A single tyrosine on a target helix sits at the center of this interface: an aromatic ring with one polar hydroxyl, touched by several binder side chains at once. Around it lie other helix residues, one of them a lone aspartate, and beside them a strand and loop region rich in lysine and arginine. A binder here has to satisfy a greasy, aromatic patch and a strongly basic one together.

The target is a ferric uptake regulator family protein from Sphingobacterium, or perhaps one domain of it; proteins of this family are typically metal-responsive regulators that bind DNA. The binder is an antibody Fv, with a heavy and a light chain, each numbered sequentially from its first residue. All structures and outcomes given here are computed predictions, none of them measured, and whether any design really binds is unknown.

Target sequence: MRYNKTQQAILSVLEARAQPIYADDIFMQLNTVTKCHSYAAIYRNIQVLCEEGIIIAEKSTTARRKTLQIVHQK

Starting design, heavy and light chains: VH: EVQLVESGAEVKKPGASVKVSCKASGYQFGFGAMHWVRQAPGQRLEWMGWIQIYDGTTKYSQKFQDRVTITRDTSASTAYMELSSLRSEDTAIYYCARDEGDYDFTTMVVESLVADYWGQGTLVTVSS VL: QSALTQPASVSGSPGQSITISCTGTSSDIGGGYDVSWFQQHPGKAPKLMLYDNSKRPSGVSSRFSGSKSGNTASLTISGLQAEDEADYYCSSDASSSKLVFGGGTKLTVL

Predicted structure:
């Protein structure tokens, strides 16, 4: 499957993190150097990656927001 | 620290409109939602509607849907509530209240609604 | 839509426990949707005391507890103190992605 540039950026952030993170953490990291990613674009691409099973959103034990991480096959 | 700062008190005549602003700080505004709730003097809390910030989708109480418009400006971290065709019974304190945005990323819908941080309230007085 | 039903007032003495009920329908509390509770002192904005039926935000006393069964949620305040005198509101999600508030309960500490 080919990922668009925003999806590649999201996956790179998630791959670099040792633990699951929130969508706003992804937004902040991607916009630190260049403010070129809208909230809607991030949310839409997270949705696509979740629907395709590439990443998973799970309920956090410490906050109401869901955490995101890459799905690692067995 | 999460803060919601609302615009100042307003005095309006019947038939006019009012637009209350709510500036958010201390969190990432775009992944949350914002509720608007009013309280007339001595009355109960009354939910008016909410906005999903990332895409601007709104839901309104049936009572207000003909007269209320809720919007946001993500670049200003600000939500707005506009109430038109004002009547004397619209005299109330209008609150904005944050929802952290517990989204189901597969359905694009907030799963649970919790108004966790509230603005200080904006008094709108409607009198002739 | 419809409001959640709360008693108009409750009272208790310092040190007592009191319970405030919040009754809804199948479209909100009875449909498995989560309940929040708010405390409001005169002239102040509401403060979230409980969410997800029974969870306390940071800084809320453990004297505040909550439960839900069927169509009814309950807020219990143990060890009642003078500063607990306030209005209390419940809220619930509704099936159409809307929020519903209760009519409010005035707690008097005698």

The central tyrosine is target Tyr43. In the starting design, heavy Phe31, Tyr54, Tyr103, Phe105 and Met108 all pack against it. Heavy Phe31 also reaches target Asp24, the lone acid. On the basic side, heavy Asp99 pairs with target Arg64, heavy Glu100 with Arg65, and heavy Asp102 and Glu111 with Lys66. Light Tyr51 lies against Arg64.

## Variant 1: heavy Met108→Arg and Leu113→Pro

This variant combines two substitutions in the third heavy-chain loop (CDR-H3), and it is expected to be a weaker binder than the starting design. Heavy Met108 packs on target Tyr43 and Gln47, while heavy Leu113 only grazes Arg64. With both replaced, the model offers no placement firm enough to read new contacts from. One plausible reason is that arginine puts a charge where an uncharged, flexible side chain had been packing on an aromatic ring. The two changes are not separated, so the blame cannot be divided. The starting design remains the best design so far.

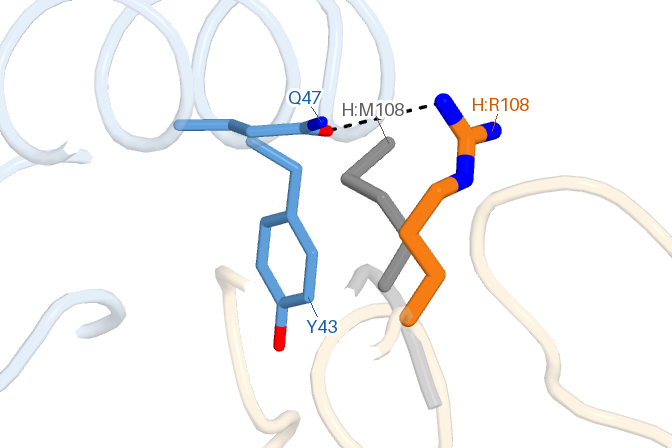
Heavy Met108→Arg beside target Tyr43 and Gln47, with the old side chain in gray, the new one in orange and the target's residues in blue. Each close-up shows one of several predicted models, with close polar atoms joined by dashes; the text goes by what most predictions agree on, which may be fewer bonds.

## Variant 2: heavy Phe29→Arg, Phe31→Arg and Tyr103→Ile

Two substitutions fall in CDR-H1 and one in CDR-H3, and together they bring a large predicted gain in binding. Heavy Phe31 had packed broadly, on target Ala23, Asp24, Phe27, Tyr39, Ile42 and Tyr43. Arg31 gives up much of that surface, keeps Tyr39, and forms a salt bridge with Asp24. Arg29, replacing a phenylalanine that hardly met the target, also pairs with Asp24. Heavy Ile103 still packs on Tyr43 but loses its backbone hydrogen bond to Lys66.

Nearby, heavy Asp102 gains a backbone-to-backbone hydrogen bond with Arg64, packing on Arg65, and a side-chain hydrogen bond to the backbone of Lys66. Heavy Gln28 loses its contacts with Asp24, Met28 and Tyr39. The likeliest benefit is opposite charge meeting Asp24, although both new arginines also sit near the like-charged Arg65. No single substitution can claim the gain. This variant becomes the best design so far.

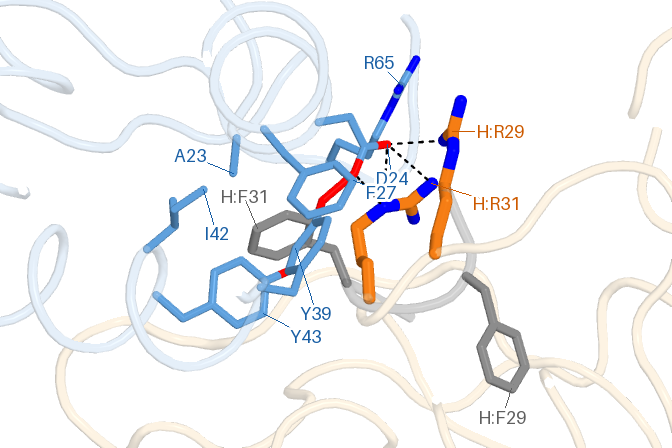
Heavy Phe31→Arg and Phe29→Arg near target Ala23, Asp24, Phe27, Tyr39, Ile42, Tyr43 and Arg65.

## Variant 3: heavy Gly30→Ser and Asp116→Tyr

With one substitution in CDR-H1 and one late in CDR-H3, this variant is predicted to destabilize the complex severely. In the best design so far, heavy Asp116 forms a salt bridge with target Arg64, and heavy Gly30 lies just within reach of Tyr39. The modelled variant has no trustworthy arrangement at the interface. Tyrosine carries no negative charge to pair with Arg64, which may account for part of the loss, but the serine came along with it and its share is unknown. The previous best is kept.

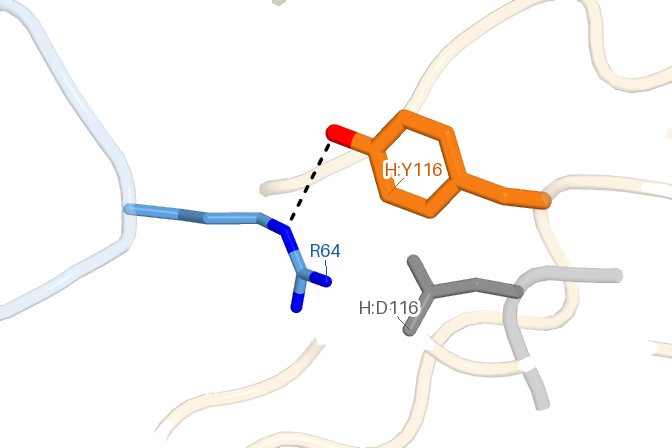
Heavy Asp116→Tyr beside target Arg64.

## Variant 4: heavy Arg29→Tyr and Asp102→Pro

This pair underperforms the best design so far in silico by a wide margin. Heavy Arg29 packs on and pairs with target Asp24. Heavy Asp102 does more: it hydrogen-bonds to Tyr43, shares a backbone-to-backbone hydrogen bond with Arg64, packs on Arg65, and uses its side chain to hydrogen-bond to the backbone of Lys66. No reliable pose emerges for the variant. Proline has neither the charge nor the polar side chain of aspartate, so it probably cannot replace those interactions. How much the tyrosine at position 29 adds to the damage is not clear from this pair. Neither substitution is carried forward.

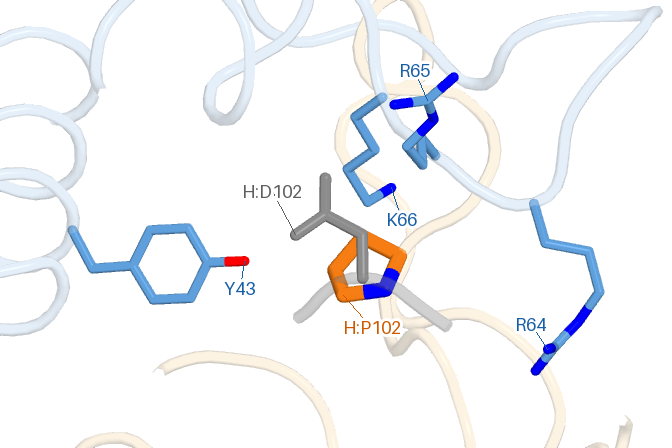
Heavy Asp102→Pro, with the variant laid onto the earlier design's pose, near target Tyr43, Arg64, Arg65 and Lys66.

## Variant 5: heavy Val114→Asn and light Tyr51→Phe

Predicted binding is greatly reduced when these two substitutions are made together. Both positions pack on target Arg64 beforehand, and both still do afterwards. The model even adds contacts: a backbone hydrogen bond from heavy Thr106 to Gln47, and packing of heavy Asp116 on Arg64. The listed contacts therefore do not explain the loss. It is a useful caution that a residue can keep its neighbor and the design can still fare far worse. The best design so far stands.

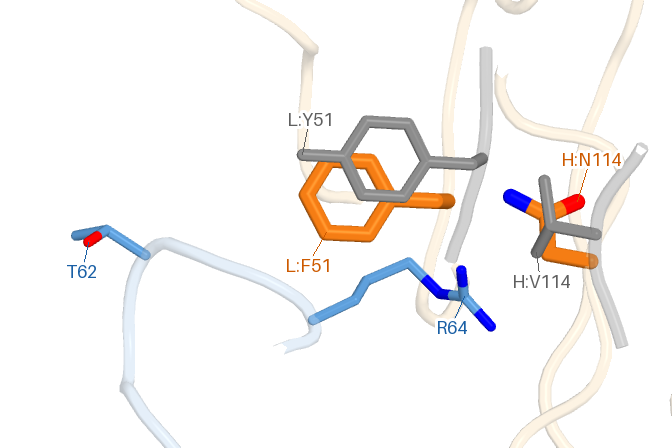
Light Tyr51→Phe and heavy Val114→Asn near target Thr62 and Arg64.

## Variant 6: heavy Ser112→Asn and light Ser97→Asn

Here one small polar residue in each chain becomes asparagine, and the variant is expected to be a stronger binder. Heavy residue 112 makes a backbone hydrogen bond to target Arg64 both before and after, while light residue 97 has no lasting contact in either case. The differences appear elsewhere: heavy Asp116 now packs on Arg64, and light Asp52 forms a salt bridge with Lys59. That extra pairing of opposite charges may contribute to the gain, though the two substitutions cannot be credited separately. Both are carried forward in the new best design so far.

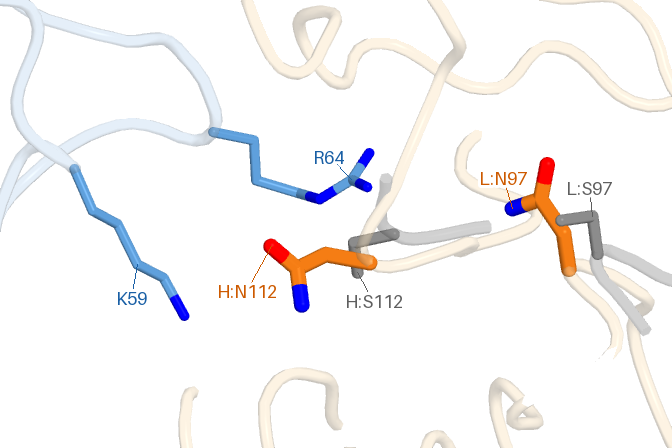
Heavy Ser112→Asn and light Ser97→Asn, with target Lys59 and Arg64.

## Variant 7: heavy Thr57→Lys and light Asp28→Asn

One substitution in CDR-H2 and one in CDR-L1 are predicted to stabilize the complex. Neither position holds a steady contact with the target before or after the change, and no other contact shifts are noted. The contacts offer no explanation, so the improvement is best accepted as a prediction without a mechanism. It belongs to the pair, since neither change is tested alone. Both are kept, and this variant is now the best design so far.

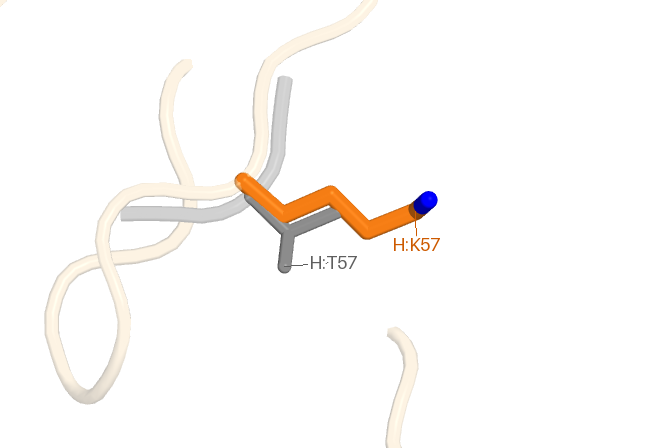
Heavy Thr57→Lys, with no target residue close enough to be drawn.

## Variant 8: heavy Phe105→Val and light Tyr51→Trp

A large predicted loss follows from this combination. Heavy Phe105 packs on target Tyr43, Ile46, Ala57 and Lys66, bridging the helix and the strands, and light Tyr51 packs on Arg64. Afterwards the modelled interface is too uncertain to interpret. Valine is still hydrophobic but smaller and not aromatic, so it probably fills this broad contact less well. The tryptophan may also matter, and the pair leaves that open. The earlier design stays in place.

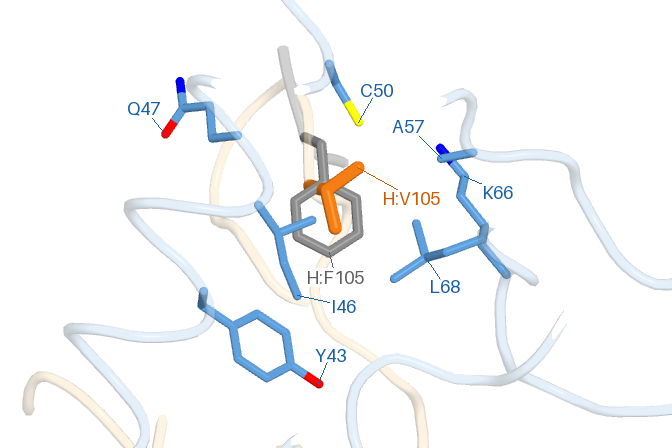
Heavy Phe105→Val near target Tyr43, Ile46, Gln47, Cys50, Ala57, Lys66 and Leu68.

## Variant 9: heavy Val114→Asp

This single substitution is predicted to destabilize the complex strongly. Heavy Asp114 still packs on target Arg64, and heavy Asp104 gains a salt bridge with Lys66. In exchange, heavy Asp102 loses its hydrogen bond to the backbone of Lys66, and heavy Phe105 no longer packs on Ala57 or Lys66.

An acid beside an arginine looks attractive on charge alone, yet the prediction goes the other way. Asparagine at this position also did far worse, though with a light-chain change alongside, so the site may simply favor a hydrophobic side chain over a polar one. Val114 is retained in the best design so far.

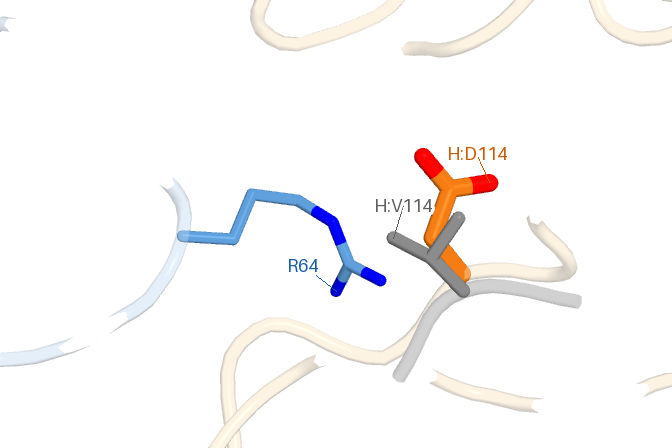
Heavy Val114→Asp beside target Arg64.

## Variant 10: heavy Arg29→Tyr

Tested by itself, this substitution gives a plain predicted loss. In the current best design, heavy Arg29 no longer shows a steady contact with the target, and neither does the tyrosine. The changes lie around it: heavy Gln28 gains packing on target Phe27 and Tyr39, while heavy Asp102 loses its hydrogen bonds to Tyr43 and Arg64, and heavy Phe105 loses Ala57. Removing a positive charge from the neighborhood of Asp24 may be unfavorable even without a fixed salt bridge. Arg29 stays, and so does the rest of the best design so far.

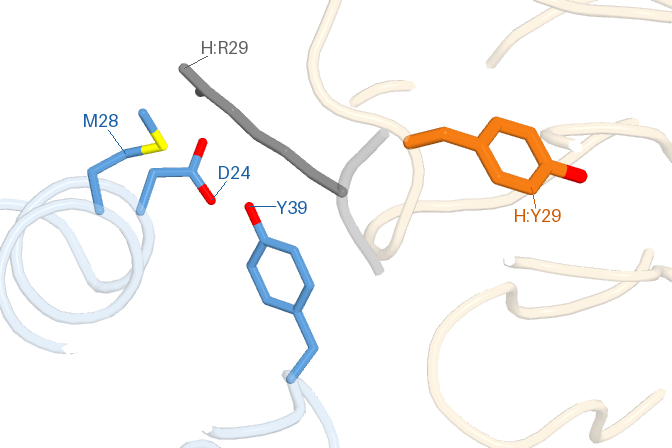
Heavy Arg29→Tyr near target Asp24, Met28 and Tyr39.

## Variant 11: heavy Gly30→Leu and Gly101→Tyr

Replacing these two glycines, one in CDR-H1 and one in CDR-H3, makes the variant a far weaker predicted binder. Heavy Gly30 sits at the edge of target Tyr39, and heavy Gly101 at the edge of Arg64. The model cannot place the altered interface with confidence. Both changes add substantial bulk where there was no side chain at all, and crowding is a reasonable suspicion. Which glycine matters more remains undecided. The best design so far is unchanged.

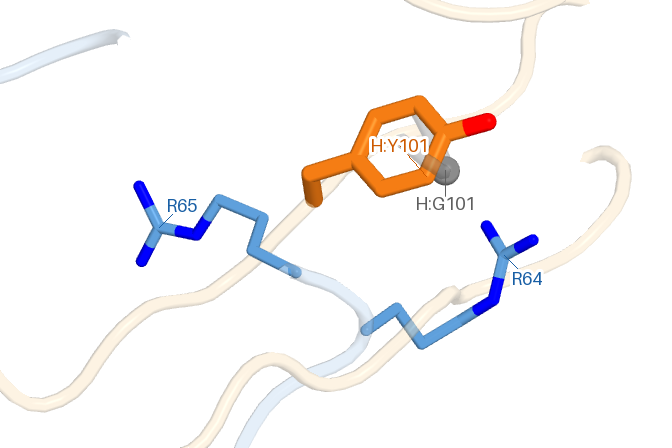
Heavy Gly101→Tyr, with the variant laid onto the earlier design's pose, near target Arg64 and Arg65.

## Variant 12: heavy Phe105→Tyr

This lone substitution outperforms the best design so far in silico. Heavy Phe105 packs on target Tyr43, Ile46, Ala57 and Lys66. Tyr105 keeps all four, adds packing on Gln47 and Leu68, and makes a backbone hydrogen bond to Gln47. That bond comes from the backbone, so it is not a direct product of tyrosine's hydroxyl. The gain probably reflects an aromatic ring retained with wider packing around it. Tyr105 is carried forward in the new best design so far.

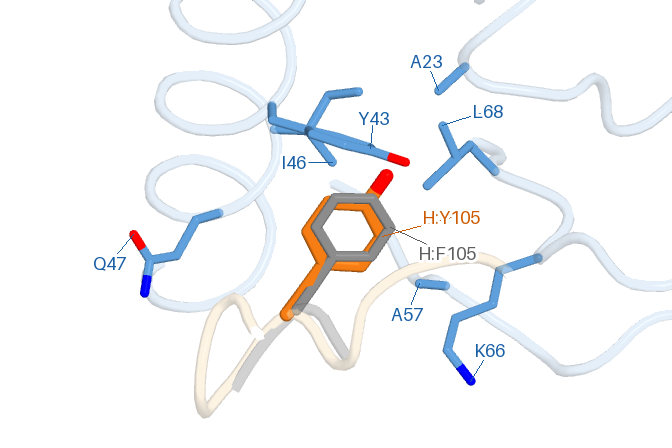
Heavy Phe105→Tyr among target Ala23, Tyr43, Ile46, Gln47, Ala57, Lys66 and Leu68.

## Variant 13: heavy Asp104→Trp and Thr106→Tyr

Two large aromatic residues now flank heavy Tyr105, and predicted binding is sharply reduced. Heavy Asp104 had been only marginally in contact with target Lys66, and heavy Thr106 with Gln47. No dependable set of new contacts replaces them. Such bulky side chains may be hard to fit on both sides of a residue that is already closely packed, although the pair does not show whether one of them alone would be tolerated. The design with Asp104 and Thr106 is kept.

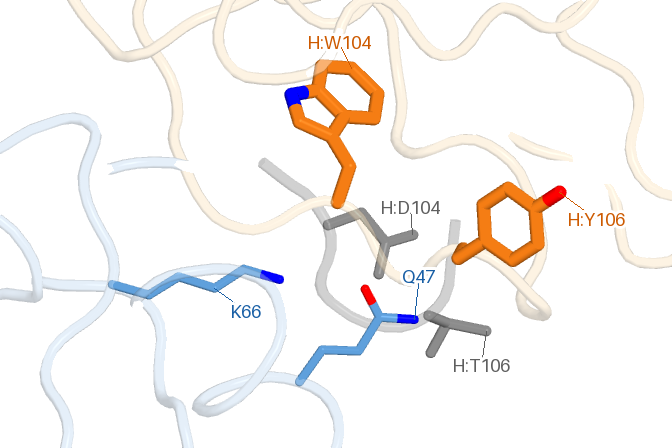
Heavy Asp104→Trp and Thr106→Tyr near target Gln47 and Lys66.

## Variant 14: heavy Tyr54→Met, heavy Asp99→Ala and light Tyr51→Arg

This triple substitution is expected to be a much weaker binder. Heavy Tyr54 packs on target Ala40 and Tyr43, heavy Asp99 forms a salt bridge with Arg64, and light Tyr51 packs on that same arginine. The resulting pose is too unsure to describe. Two of the changes worsen the charge match at Arg64, one by removing an acid and the other by adding a like charge, which may explain much of the loss. The methionine's part cannot be isolated. None of the three is adopted.

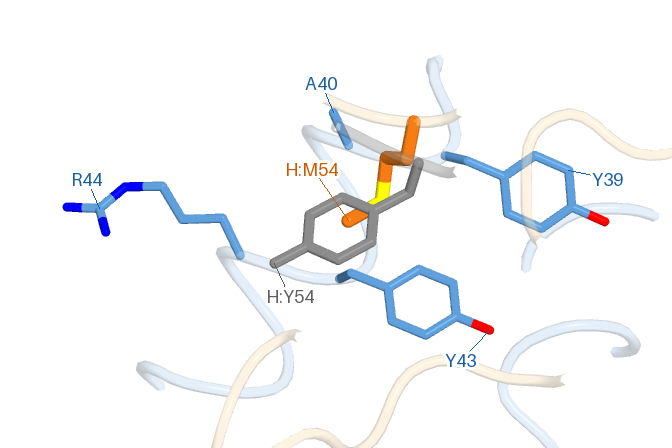
Heavy Tyr54→Met near target Tyr39, Ala40, Tyr43 and Arg44.

## Variant 15: heavy Asn112→Gln

Lengthening this side chain by one carbon reduces predicted binding. Heavy Gln112 keeps the backbone hydrogen bond to target Arg64 and gains packing on Lys59, but light Asp34 loses its salt bridge with Lys59. The longer side chain may disturb that pairing, exchanging a charged interaction for a less specific one. Asn112 remains.

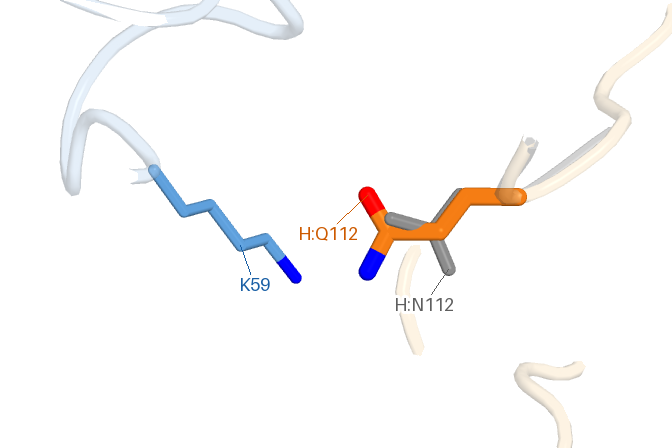
Heavy Asn112→Gln beside target Lys59.

## The best design and what this target wants

The overall best is the design that introduced heavy Tyr105. It also carries heavy Arg29, Arg31, Lys57, Ile103 and Asn112, with light Asn28 and Asn97. It is predicted to be a far stronger binder than the starting design, and its modelled interface is confident.

Final design, heavy and light chains: VH: EVQLVESGAEVKKPGASVKVSCKASGYQRGRGAMHWVRQAPGQRLEWMGWIQIYDGKTKYSQKFQDRVTITRDTSASTAYMELSSLRSEDTAIYYCARDEGDIDYTTMVVENLVADYWGQGTLVTVSS VL: QSALTQPASVSGSPGQSITISCTGTSSNIGGGYDVSWFQQHPGKAPKLMLYDNSKRPSGVSSRFSGSKSGNTASLTISGLQAEDEADYYCSSDASSNKLVFGGGTKLTVL

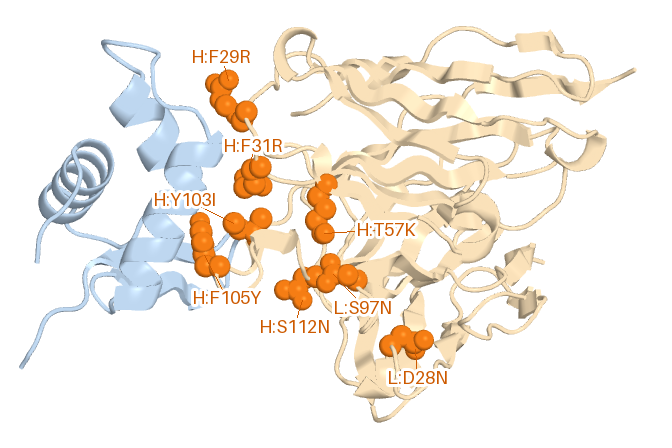
The whole final complex, with the target in pale blue, the binder in pale orange, and the side chains that differ from the start as orange spheres.

The predictions favor a large aromatic side chain at heavy 105, in the groove around target Tyr43, Ile46 and Leu68. Tyrosine beats phenylalanine there in a direct comparison; valine fares far worse, though with a second change present. Heavy Tyr54 and Met108 support the same patch, and their replacements do poorly only in combinations.

Near target Asp24, positive charge appears to suit CDR-H1. Arginine at heavy 29 is favored over tyrosine by a single-substitution test, while the value of Arg31 is known only from a group. Around target Arg64, Arg65 and Lys66, the acids at heavy 99, 102 and 116 look worth keeping, though each was removed alongside another change.

Negative charge is not welcome everywhere on the basic side: heavy 114 favors valine, and aspartate alone is strongly disfavored. Heavy 112 favors asparagine over the longer glutamine. Light Tyr51 is best left alone, since phenylalanine, tryptophan and arginine all accompany large predicted losses, again never in isolation. The same caution applies to bulk at heavy 30, 101, 104 and 106.